Student: What chemical problem does this site pose?

Tutor: The target is an AMP-binding enzyme C-terminal domain-containing protein from Bilateria. Its site mixes greasy side chains with charged and polar ones, so a binder must cover the former without stranding the latter away from water. Every structure and binding verdict here comes from computation, and none from measurement.

Student: The target sequence is: MFPDRKKDLVKLQFGEYVSLGKVESELKACPLVDNICVYADPTKDNCVAIVSPVQQNLEELASSLGKTDLRLEKLCLDDDISKAVLKMLINVGKKARLEKFEFPSRVHLTSERWTPESDLVTAAFKLKRKIIQNRYQEDINRMYS

The starting minibinder is: DKKQKKKKKLKKKLLFLILLLDFYKDLLLNFKDYPKDKKKKIKKKYKIAKKKIKILKKEIKKL

How do they meet?

Tutor: Mainly through the binder's first helix, whose L15, F16, L19, L20, F23 and L27 cover a patch including the target's P31, L32, L61, L65, M88 and V92. Each mutant is made from the best design so far, the incumbent, and compared with it.

Student: What does K45S, in the binder's second helix, do?

Tutor: It is predicted to be harmless. The lysine hydrogen-bonds to the target's S63, while the short serine only grazes S64. Those bonds seem dispensable, and the starting design stays.

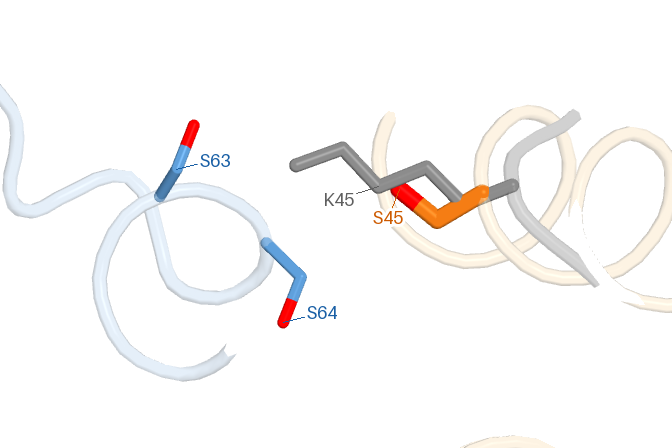
K45S near the target's S63 and S64, with the old side chain gray, the new one orange and target residues blue. These views use one predicted model apiece and draw its polar contacts as dashes; some don't hold up in repeat predictions, and the text doesn't count them.

Student: And Y34F, in the binder's loop?

Tutor: Also harmless in the predictions, and not kept. Tyrosine just brushes the target's L65, and phenylalanine has no lasting contact, so the hydroxyl probably contributes little.

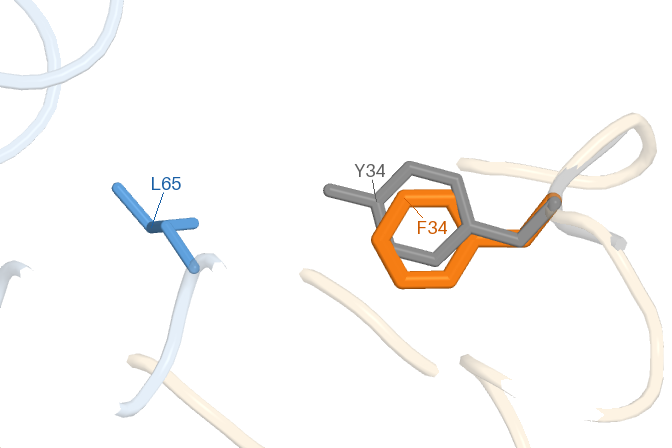
Y34F beside the target's L65.

Student: What about L20H with L27F, both in the first helix?

Tutor: That pair is predicted to be very harmful. The binder's L20 rests on the target's E60, L61 and M88, and L27 on L65, but the mutant cannot be placed reliably. Polar histidine may suit the greasy patch poorly, or phenylalanine may crowd it; their effects can't be separated.

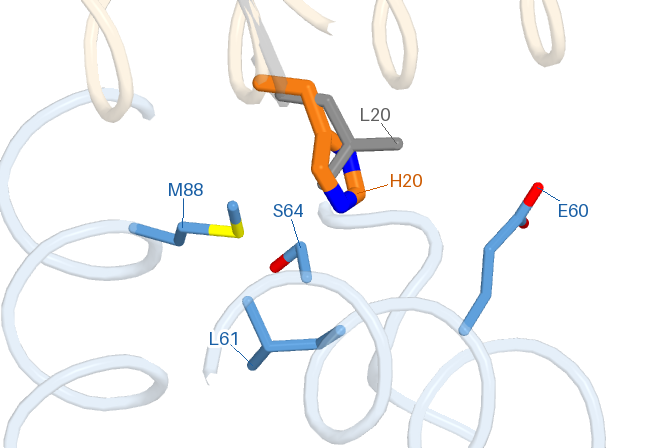
L20H with the target's E60, L61, S64 and M88.

Student: How does F31L, in the loop, fare?

Tutor: The prediction is harmless, with no change of incumbent. The ring only skims the target's K87, and leucine makes no consistent contact. The binder's K45 also loses its bonds to the target's S63, again without evident cost.

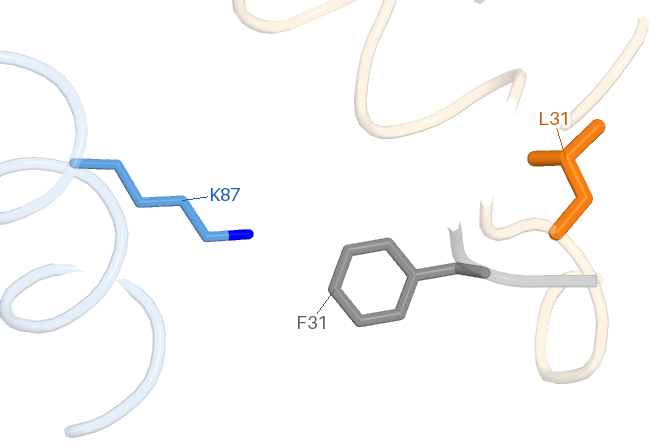
F31L near the target's K87.

Student: Suppose the first helix takes L19F?

Tutor: That is predicted to be harmful. Leucine sits among the target's P31, M88, N91 and V92, and with phenylalanine the binding arrangement becomes uncertain. A rigid ring may be too bulky for that space.

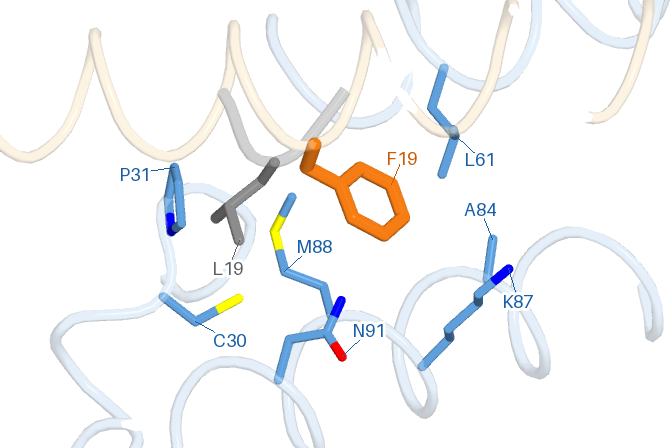
L19F amid the target's C30, P31, L61, A84, K87, M88 and N91.

Student: And L15S together with L19I?

Tutor: Predicted to be severely harmful. Both leucines lie against the target's P31, and the mutant has no dependable pose. Serine removes greasy surface, while isoleucine branches near the backbone and fits differently. Either or both could be responsible.

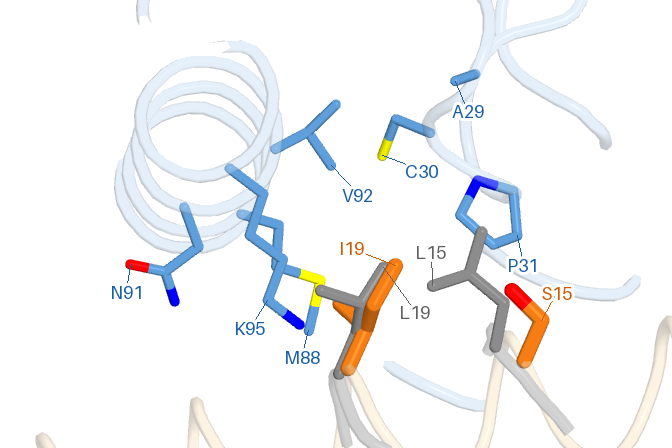
L19I and L15S with the target's A29, C30, P31, M88, N91, V92 and K95.

Student: What happens with L20F?

Tutor: It comes out as harmful in the predictions. Leucine's fit against the target's E60, L61 and M88 gives way to an uncertain placement. Phenylalanine is still hydrophobic, so shape probably matters here, which would also fit the histidine mutant.

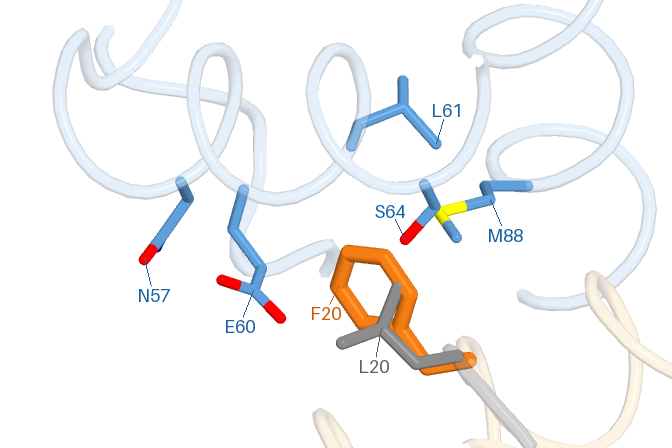
L20F facing the target's N57, E60, L61, S64 and M88.

Student: What of I53A, in the second helix?

Tutor: It is predicted to be harmless. Neither side chain makes regular contact with the target, which probably explains the indifference. The starting design remains the incumbent.

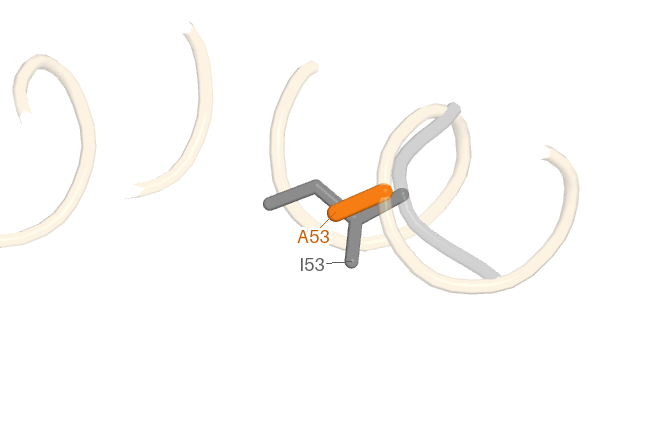
I53A, with no target residue close enough to draw.

Student: Does K13R, in the first helix, change anything?

Tutor: It is predicted to be helpful, and makes the new incumbent. Lysine has no stable partner, whereas arginine forms a salt bridge with the target's E60. The charge is unchanged, so the longer reach and broad guanidinium group may be what count. The binder's D26 also comes to rest against the target's K87.

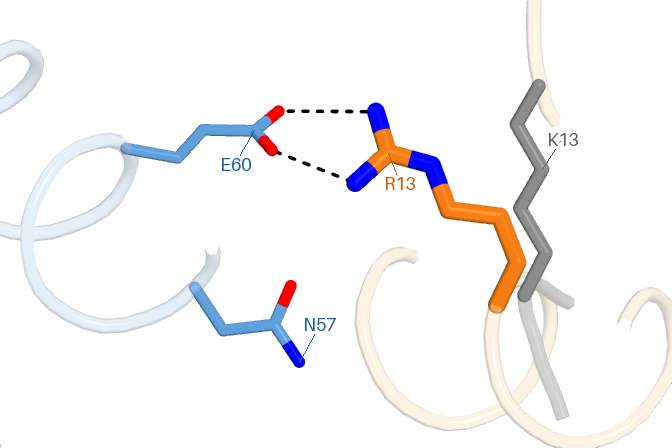
K13R near the target's N57 and E60.

Student: How about F16W?

Tutor: Harmless, by prediction, and not carried forward. Phenylalanine lies on the target's P31, L32, N57 and E60. Tryptophan covers similar ground, hydrogen-bonds to E60 and reaches M88. The binder's D22 gains a salt bridge to the target's K95, but L20 loses touch with M88, so gains and losses may cancel.

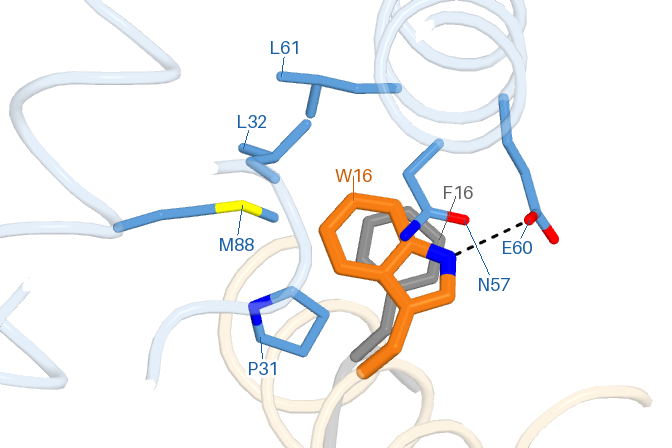
F16W with the target's P31, L32, N57, E60, L61 and M88.

Student: And L15M with F16L?

Tutor: Together they are predicted to be harmful. Methionine extends beyond the target's P31 to A29 and V92, but leucine at 16 no longer reaches E60. Elsewhere, the binder's D22 loses its hydrogen bond to the target's N91, and K12 and D26 lose contacts too. Removing the ring may be costly, though neither mutation is tested alone.

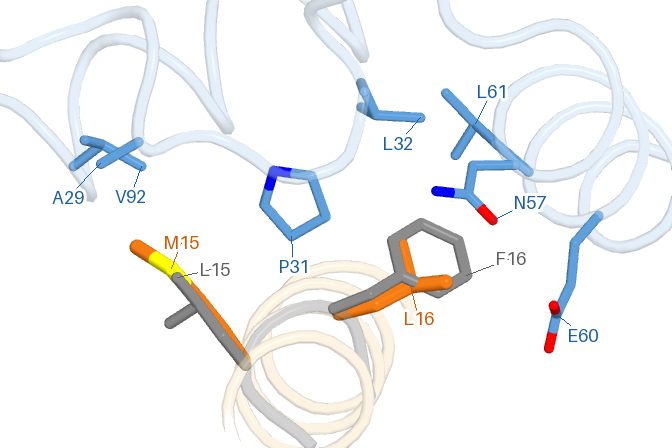
F16L and L15M with the target's A29, P31, L32, N57, E60, L61 and V92.

Student: What does K45S do now that the binder carries R13?

Tutor: This time it is predicted to be helpful, and it is kept. In this incumbent the lysine leans on the target's S64, which serine scarcely reaches. The binder's D22 gains a salt bridge to the target's K95, but that also appears with F16W without benefit. The contacts don't clearly explain the gain.

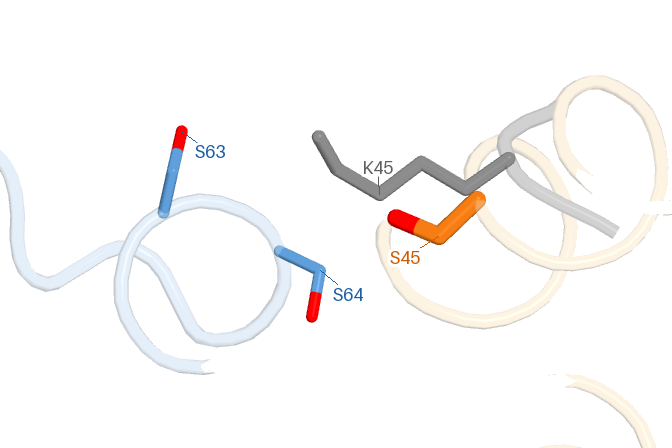
K45S beside the target's S63 and S64.

Student: What is the verdict on F16E?

Tutor: It is predicted to be highly harmful. The ring that covers the target's P31 and L32 is gone, and no trustworthy pose emerges. Glutamate would put a negative charge against greasy surface and beside the target's E60, a likely double penalty.

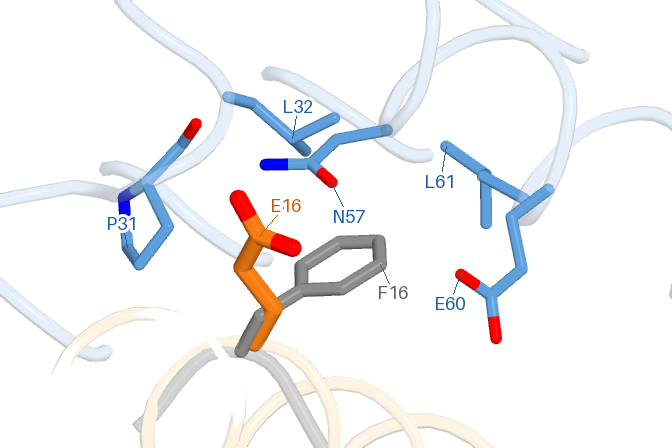
F16E, laid onto the earlier design's pose, with the target's P31, L32, N57, E60 and L61.

Student: And K12R with F23Y, both in the first helix?

Tutor: The pair is predicted to be helpful, and both join the incumbent. Lysine hardly meets the target's P31; arginine lies against it and hydrogen-bonds to the backbone of C30 and V33. Tyrosine keeps phenylalanine's contacts with the target's L61, L65, A84, K87 and M88. Arginine's donors suit exposed loop carbonyls, but no mutant isolates their contribution.

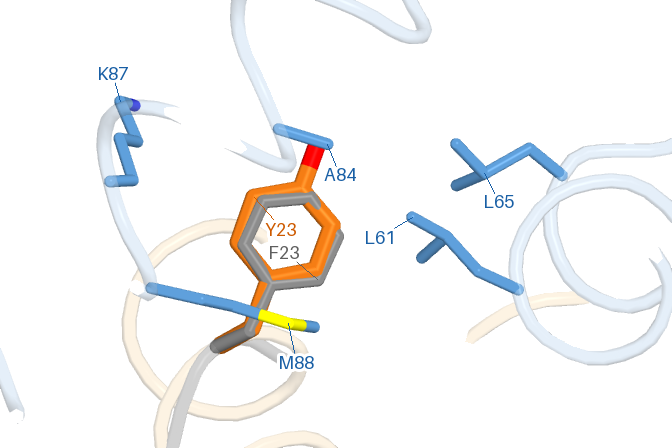
F23Y against the target's L61, L65, A84, K87 and M88.

Student: What about Y24R, next door?

Tutor: Harmful, according to the predictions. Tyrosine both rests on and hydrogen-bonds to the target's S64, while arginine makes only glancing contact. The binder's L19 and D22 also lose the target's N91, and Y23 loses L61, suggesting that the ring helps seat the helix.

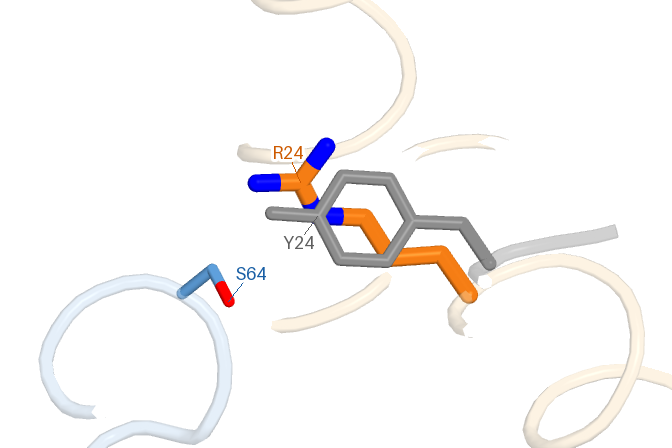
Y24R beside the target's S64.

Student: And K41I, in the second helix?

Tutor: It is predicted to be helpful, and is kept. Lysine touches the target's S64 and G66; isoleucine covers L65 and G66, plausibly a better match for that greasy leucine. The binder's I42 also reaches L65, and S45 hydrogen-bonds to the backbone of the target's S64, although Y23 loses contact with L61.

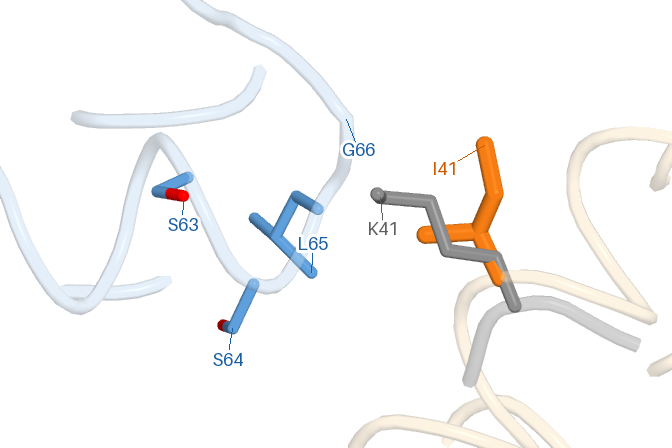
K41I with the target's S63, S64, L65 and G66.

Student: Which design is best overall?

Tutor: The one carrying K12R, K13R, F23Y, K41I and K45S. It is predicted to bind far better than the start, with a confidently modelled interface.

Its sequence is: DKKQKKKKKLKRRLLFLILLLDYYKDLLLNFKDYPKDKKKIIKKSYKIAKKKIKILKKEIKKL

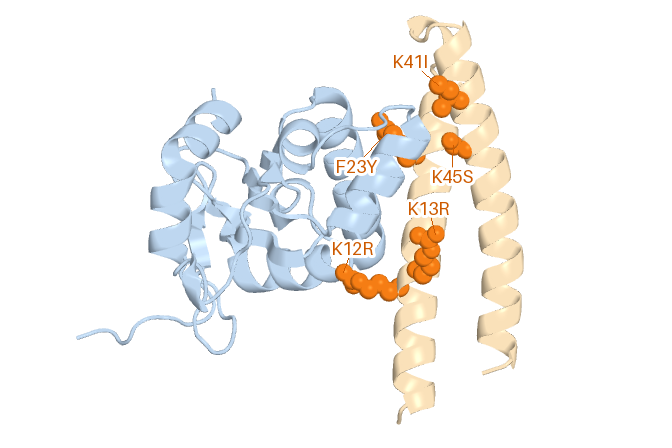
The final complex, with the target pale blue, the binder pale orange and side chains that differ from the start as orange spheres.

Student: So what does this target want from a binder?

Tutor: The predictions favor a hydrophobic helical face with well-fitted shapes. That means an aromatic ring at binder position 16 over the target's P31 and L32, leucines at 19 and 20 against M88, and a ring at 23 over L65 and A84. Leucine at 15 covers the target's P31, though it is never changed alone.

Around that core, they favor arginine at 13 for the target's E60, tyrosine at 24 for S64, and isoleucine at 41 for L65. Arginine at 12 reaches the target's loop backbone, but shares its credit with F23Y, and serine at 45 helps only in the R13 background. The binder's D22, D26 and K52 add polar links to the target's N91, K87 and E60, respectively.

The predictions argue against negative charge at binder position 16, bulky rings at 19 or 20, and arginine in place of Y24. The changes tried at 31, 34 and 53 make little difference.